# Substitutions in a nanobody against a bacterial DUF3846 domain-containing protein

A phenylalanine on a loop is the only aromatic residue at this site on the target, a bacterial DUF3846 domain-containing protein. Its surroundings include leucines, a proline, several glutamates and an arginine.

Target sequence: MTTAIKITPAGEIDTIRIDELPDYQREIGGWVAELRLTNGHALLVDEEAGLKVTEPNLLASLYLTEHGRSALLFSTALIVGLHPRTGEWIDVAPDVDEQLRAIAAQI

Starting nanobody: EVQLVESGGGLVQPGGSLTLSCAASGFTFSEDFMAWYRQAPGKKRELVAYILLDGSPTYMKSVKGRFTISRDNAKNSVYLQMNSLRAEDTAVYYCAAFNVRINLDYWGQGTLVTVSS

Here is the predicted structure of the unmutated complex.
Amino acid sequence: MTTAIKITPAGEIDTIRIDELPDYQREIGGWVAELRLTNGHALLVDEEAGLKVTEPNLLASLYLTEHGRSALLFSTALIVGLHPRTGEWIDVAPDVDEQLRAIAAQI
Amino acid sequence: EVQLVESGGGLVQPGGSLTLSCAASGFTFSEDFMAWYRQAPGKKRELVAYILLDGSPTYMKSVKGRFTISRDNAKNSVYLQMNSLRAEDTAVYYCAAFNVRINLDYWGQGTLVTVSS
């Protein structure tokens, strides 16, 4: 069980619990690509989603800009923690939800 | 080879206007999402506005109502009309293209906009 934060293209922020890789794929809607962030977290996305949608996931894109590199993301995104030694997906830190809501207030 | 070239930056007084241009070459313009980013001194690069494949624009709250993004497919160009400029708009402005096939993003060299009395 890993606690993740789900960000939809519609701008919804939900805390969810995920067990296995098929569950991650289901929530994202495709193949899982990992984008590592500078804050000990990763964004999990479908890197081919842009072929399927007409609008980027603005909130996830802004989070990536704040904690990584400037890019547009197009799928539902999940934020998970990264184990500093193994790189495994671990529980998202408690303050990430607050960070996301602060960014959302600037849209 | 793909190139994005920004132009139109300069020094302007508060309340003034500038039009930035981004000329693209070496690719088919109509299949990429186009965006303007900016980077103020001591800050991270931030999104300003983007324009979808169908021409629909989106603006960050800080520029909404003052800036207009547009595209001219015949000239392979994207524009940013900046009105009611403020000191906080001072930054290097970058044009970016995002190919939806992933990890294919192109950036211009940037054009400096200074808003000062």

Positions are numbered sequentially along each chain, not by an antibody scheme. All structures and binding effects here are computed predictions, and none is an experimental measurement.

In the starting design, the first incumbent, binder F33 rests on that phenylalanine, target F74. Binder Y50 lies against target P56 and L58, and binder F98 against target A71 and L72. The nanobody's framework extends the interface to target residues including L62, E66 and S70.

## T to L at position 58

Predicted affinity is lower with T to L at position 58. This CDR2 threonine only grazes target L58, and the leucine design has no reliable modelled placement, so the contacts leave the loss unexplained. Threonine stays.

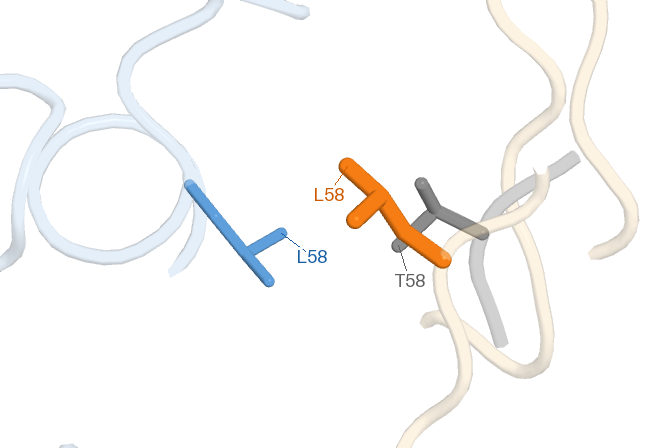
T to L at position 58 beside target L58, with the old side chain gray, the new one orange and the target blue. Throughout, dashed lines are the polar contacts of just the one model drawn; only those that persist from model to model count as bonds in the text.

## F to I at position 98

F to I at position 98, in CDR3, is expected to hurt and is not kept. Phenylalanine covers target A71 and L72, whereas the isoleucine design cannot be positioned with confidence. A smaller, branched side chain may be a poor replacement for the flat ring.

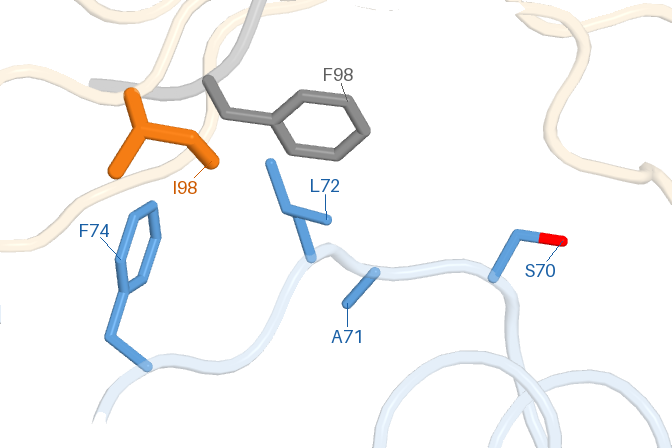
F to I at position 98, with target S70, A71, L72 and F74.

## Y to A at position 50

With Y to A at position 50, the nanobody is less likely to bind, by the model. The CDR2 tyrosine lies across target P56 and L58, which a methyl group probably cannot span, although the alanine's placement is uncertain. The incumbent stands.

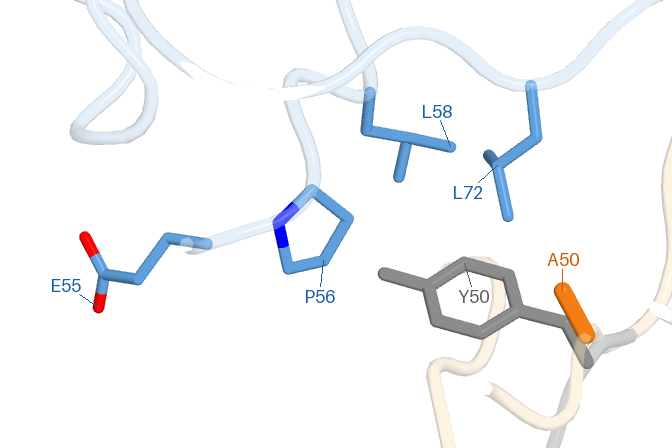
Y to A at position 50, with target E55, P56, L58 and L72.

## Y to N at position 50

Y to N at position 50 also lowers predicted affinity and is dropped. No dependable structure emerges, but a short polar amide seems ill suited to replace a ring against nonpolar target P56 and L58.

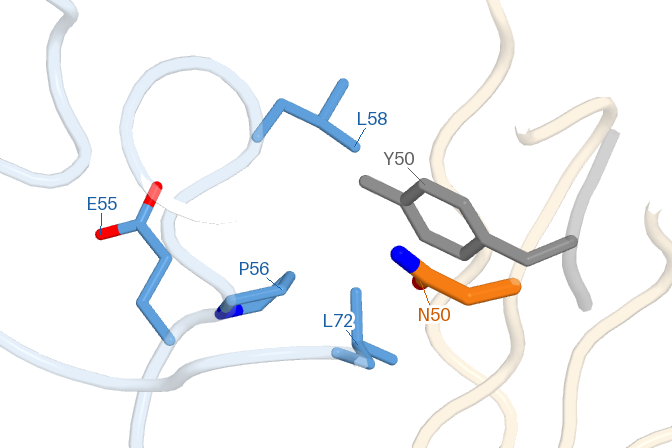
Y to N at position 50, with target E55, P56, L58 and L72.

## V to G at position 100

Predicted affinity is higher with V to G at position 100, and this design becomes the incumbent. Valine leans on target G50, while glycine forms a backbone-to-backbone hydrogen bond with it. Elsewhere, binder Y50 gains contact with target L72, binder F98 with target F74, and binder I102 with target L35. Removing the side chain plausibly lets CDR3 settle closer.

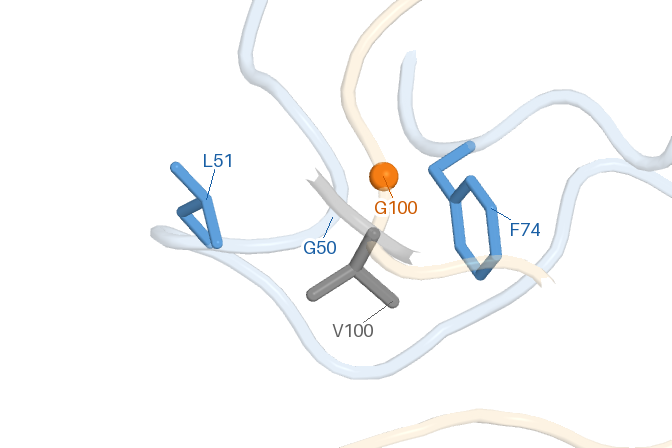
V to G at position 100, with target G50, L51 and F74.

## S to K at position 56

S to K at position 56, in CDR2, is expected to help and is carried forward. Serine has no stable partner, but lysine forms a salt bridge with target E55, so its reach and positive charge probably account for the gain. Binder L52 also shifts from target P56 to E55.

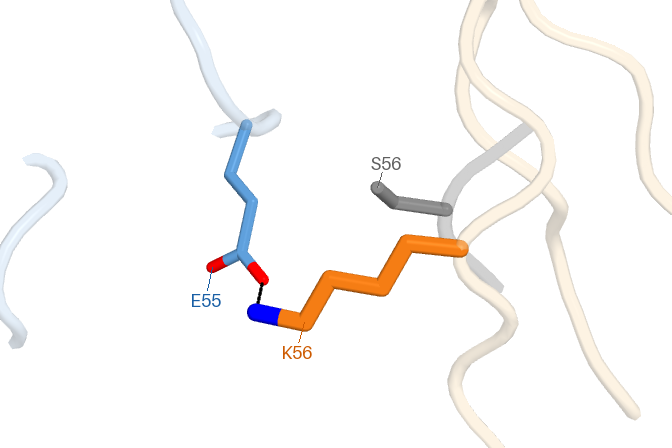
S to K at position 56, with target E55.

## E to D at position 31

E to D at position 31 leaves predicted affinity about the same. Neither acid engages the target consistently from this CDR1 position. Binder L47 loses contact with target L62 at no evident cost, and the incumbent keeps its glutamate.

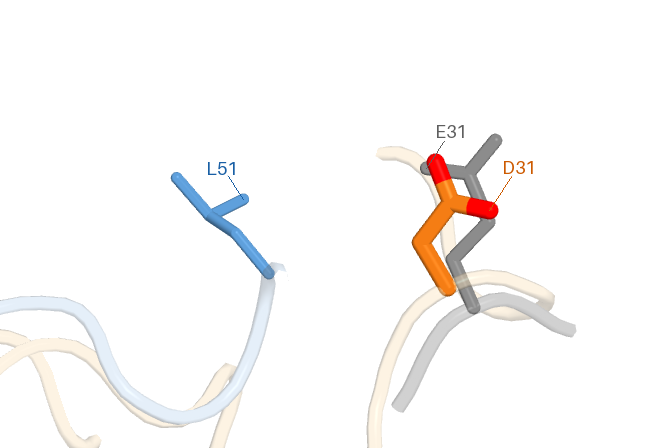
E to D at position 31, with target L51.

## G to Y at position 100

By the model, G to Y at position 100 makes binding less likely, so glycine remains. In the incumbent, its backbone hydrogen bond goes to target A49. Tyrosine instead sits against target G50 and L51, and its neighbours let go: binder R101 leaves target E48, binder I102 loses its backbone hydrogen bond to target E47, and binder N103 its hydrogen bond to target R69. The added bulk appears to displace CDR3.

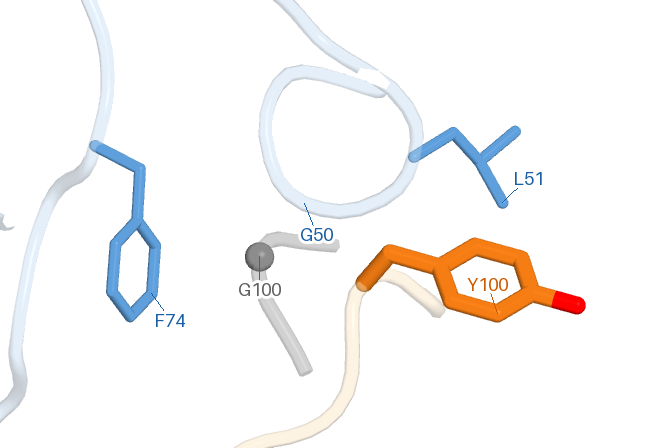
G to Y at position 100, with target G50, L51 and F74.

## L to S at position 52

L to S at position 52 raises predicted affinity and joins the incumbent. The CDR2 leucine presses against target E55, while serine makes no lasting contact, so no new interaction explains the gain. One possibility is that a small polar residue is a better neighbour for the charged glutamate.

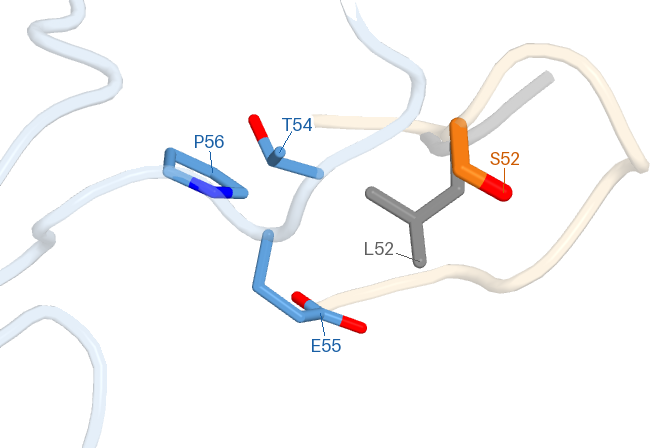
L to S at position 52, with target T54, E55 and P56.

## F to S at position 33

Predicted affinity is far lower with F to S at position 33, which is not kept. The CDR1 ring now spans target P56 and F74, whereas serine only brushes target T54 and F74. Binder Y50 gains a hydrogen bond to the backbone of target T54, binder L53 meets that same residue, and binder R101 reaches target L51. These apparently cannot offset the lost nonpolar contact.

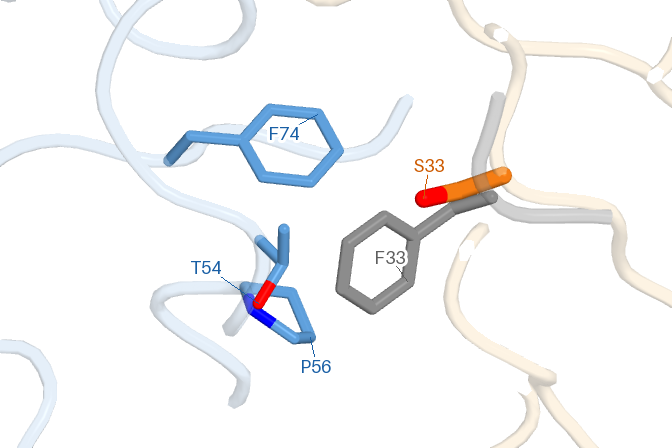
F to S at position 33, with target T54, P56 and F74.

## N to G at position 99

N to G at position 99 is expected to make little difference. Both residues only skim target G50 and L51, suggesting that this CDR3 side chain contributes little. The incumbent is unchanged.

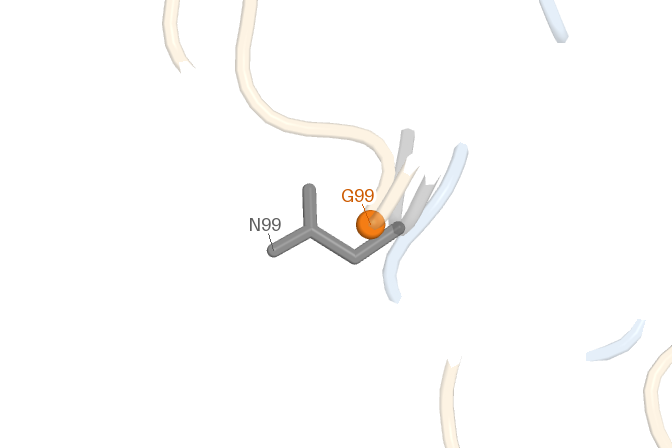
N to G at position 99, with no target residue near enough to draw.

## F to H at position 33

F to H at position 33 makes the design much less likely to bind, by the model, and phenylalanine stays. Histidine still meets target F74 but trades target P56 for T54. Binder F98 also loses target F74, and binder I102 loses target V45. A polar ring may unsettle this hydrophobic cluster.

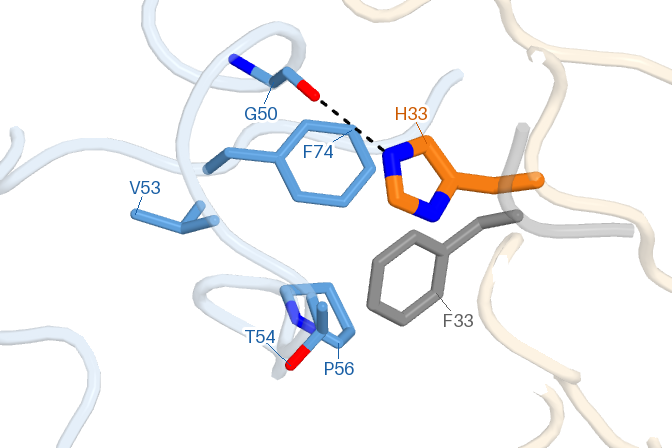
F to H at position 33, with target G50, V53, T54, P56 and F74.

## N to A at position 103

Predicted affinity holds about level with N to A at position 103, which is not adopted. Asparagine hydrogen-bonds to target R69, and alanine has no regular partner. The backbone of binder I102 picks up a hydrogen bond to that arginine, perhaps compensating, while binder R45 loses its backbone hydrogen bond to target S70.

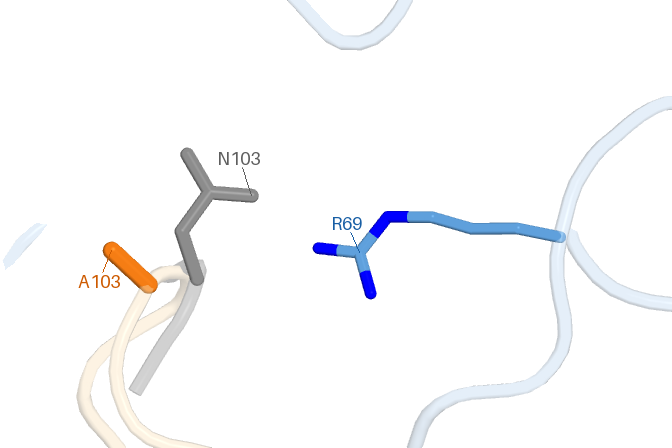
N to A at position 103, with target R69.

## D to E at position 105

D to E at position 105 is expected to be roughly neutral. Either acid forms a salt bridge with target R69, whose flexible side chain presumably accommodates the extra length. Aspartate remains.

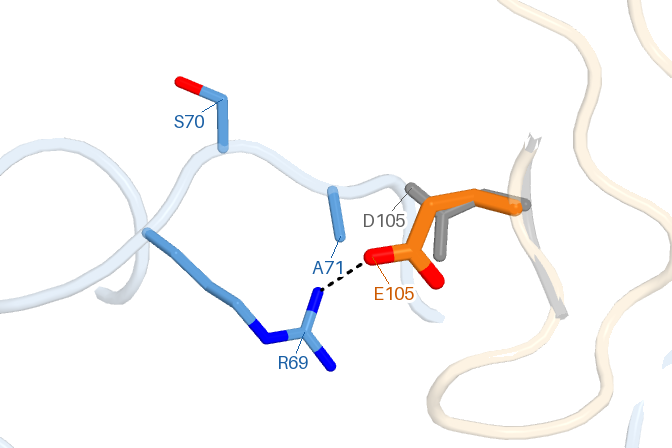
D to E at position 105, with target R69, S70 and A71.

## Y to F at position 50

Y to F at position 50 is expected to hurt, so tyrosine is retained. Both rings contact target P56 and L72. Binder R101 gains target L51, but the salt bridge between binder K56 and target E55 disappears. The hydroxyl may support that polar edge indirectly, which would fit alanine, asparagine and phenylalanine all falling short of a hydroxyl-bearing ring.

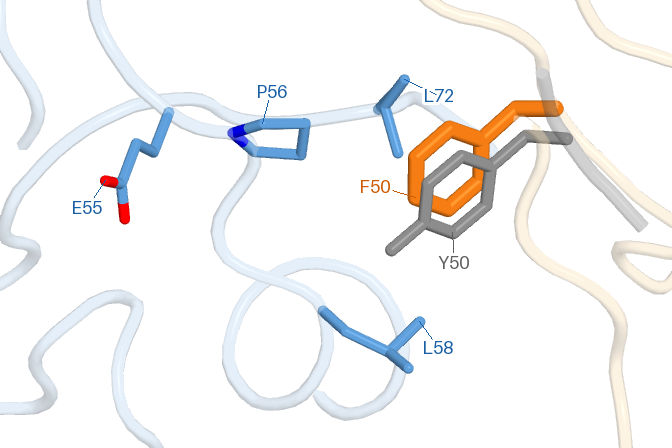
Y to F at position 50, with target E55, P56, L58 and L72.

## F to N at position 98

Predicted affinity falls sharply with F to N at position 98, and the incumbent stands. Phenylalanine covers target A71, L72 and F74. Asparagine keeps target F74 and hydrogen-bonds to the backbone of target L72, but gives up the other packing. Binder K56 also loses its salt bridge to target E55, and binder I102 its backbone hydrogen bond to target E47. Together with the isoleucine result, this suggests a need for a broad nonpolar ring.

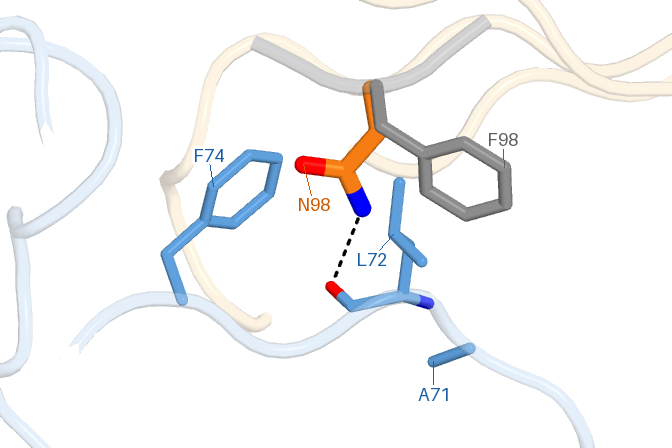
F to N at position 98, with target A71, L72 and F74.

## F to T at position 33

With F to T at position 33, binding is about as likely as before, by the model, and the incumbent is retained. Threonine holds target F74 but not P56. Binder L53 gains target T54, and binder D105 loses its salt bridge to target R69. Threonine's methyl group may offer target F74 a nonpolar surface that serine and histidine supply poorly, though the contacts do not settle this.

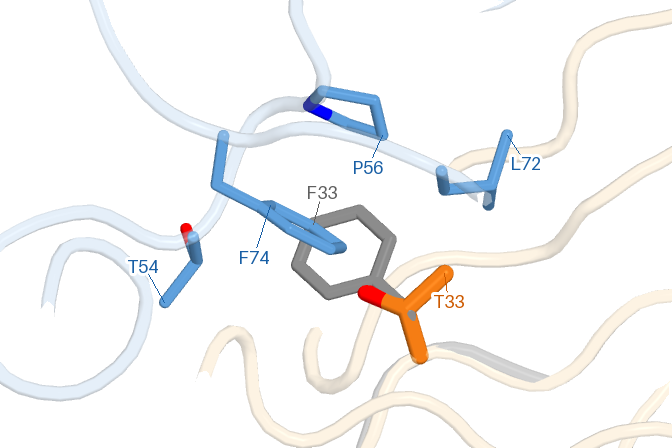
F to T at position 33, with target T54, P56, L72 and F74.

## The final design and what the target wants

The best design of the series carries V to G at position 100, S to K at position 56 and L to S at position 52. Its predicted affinity is far higher than the starting design's, and its interface is modelled with moderate confidence.

Final nanobody: EVQLVESGGGLVQPGGSLTLSCAASGFTFSEDFMAWYRQAPGKKRELVAYISLDGKPTYMKSVKGRFTISRDNAKNSVYLQMNSLRAEDTAVYYCAAFNGRINLDYWGQGTLVTVSS

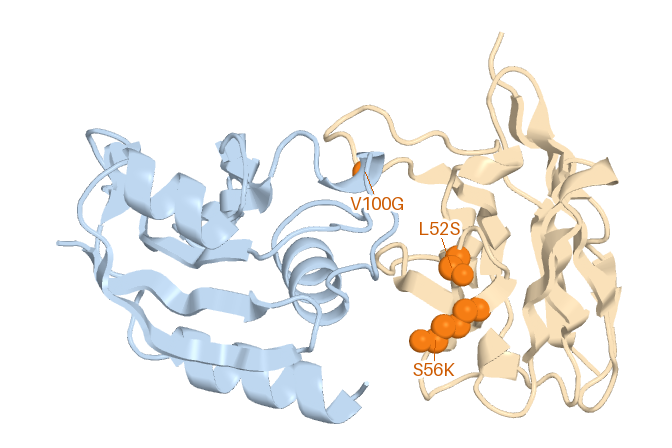
The final complex, with the target pale blue, the binder pale orange and the side chains that differ from the start as orange spheres.

The predictions favor a nonpolar core over target P56, A71, L72 and F74, carried by binder positions 33, 50 and 98. Position 98 does best with phenylalanine and position 50 with tyrosine. Position 33 accepts phenylalanine or threonine, so it need not be aromatic.

Around that core, they favor lysine at binder position 56 to pair with target E55, serine over leucine at position 52, and glycine at position 100, where CDR3 runs close to the target backbone. Either acid serves at position 105, and positions 31, 99 and 103 tolerate the substitutions tried. The framework contacts with target L62, E66, S70 and A105 remain untested by substitution.

By the model, the choices to avoid in the binder are, above all, serine or histidine at position 33 and asparagine at position 98. Isoleucine at position 98, bulk at position 100, leucine at position 58, and loss of the ring or hydroxyl at position 50 are also expected to hurt.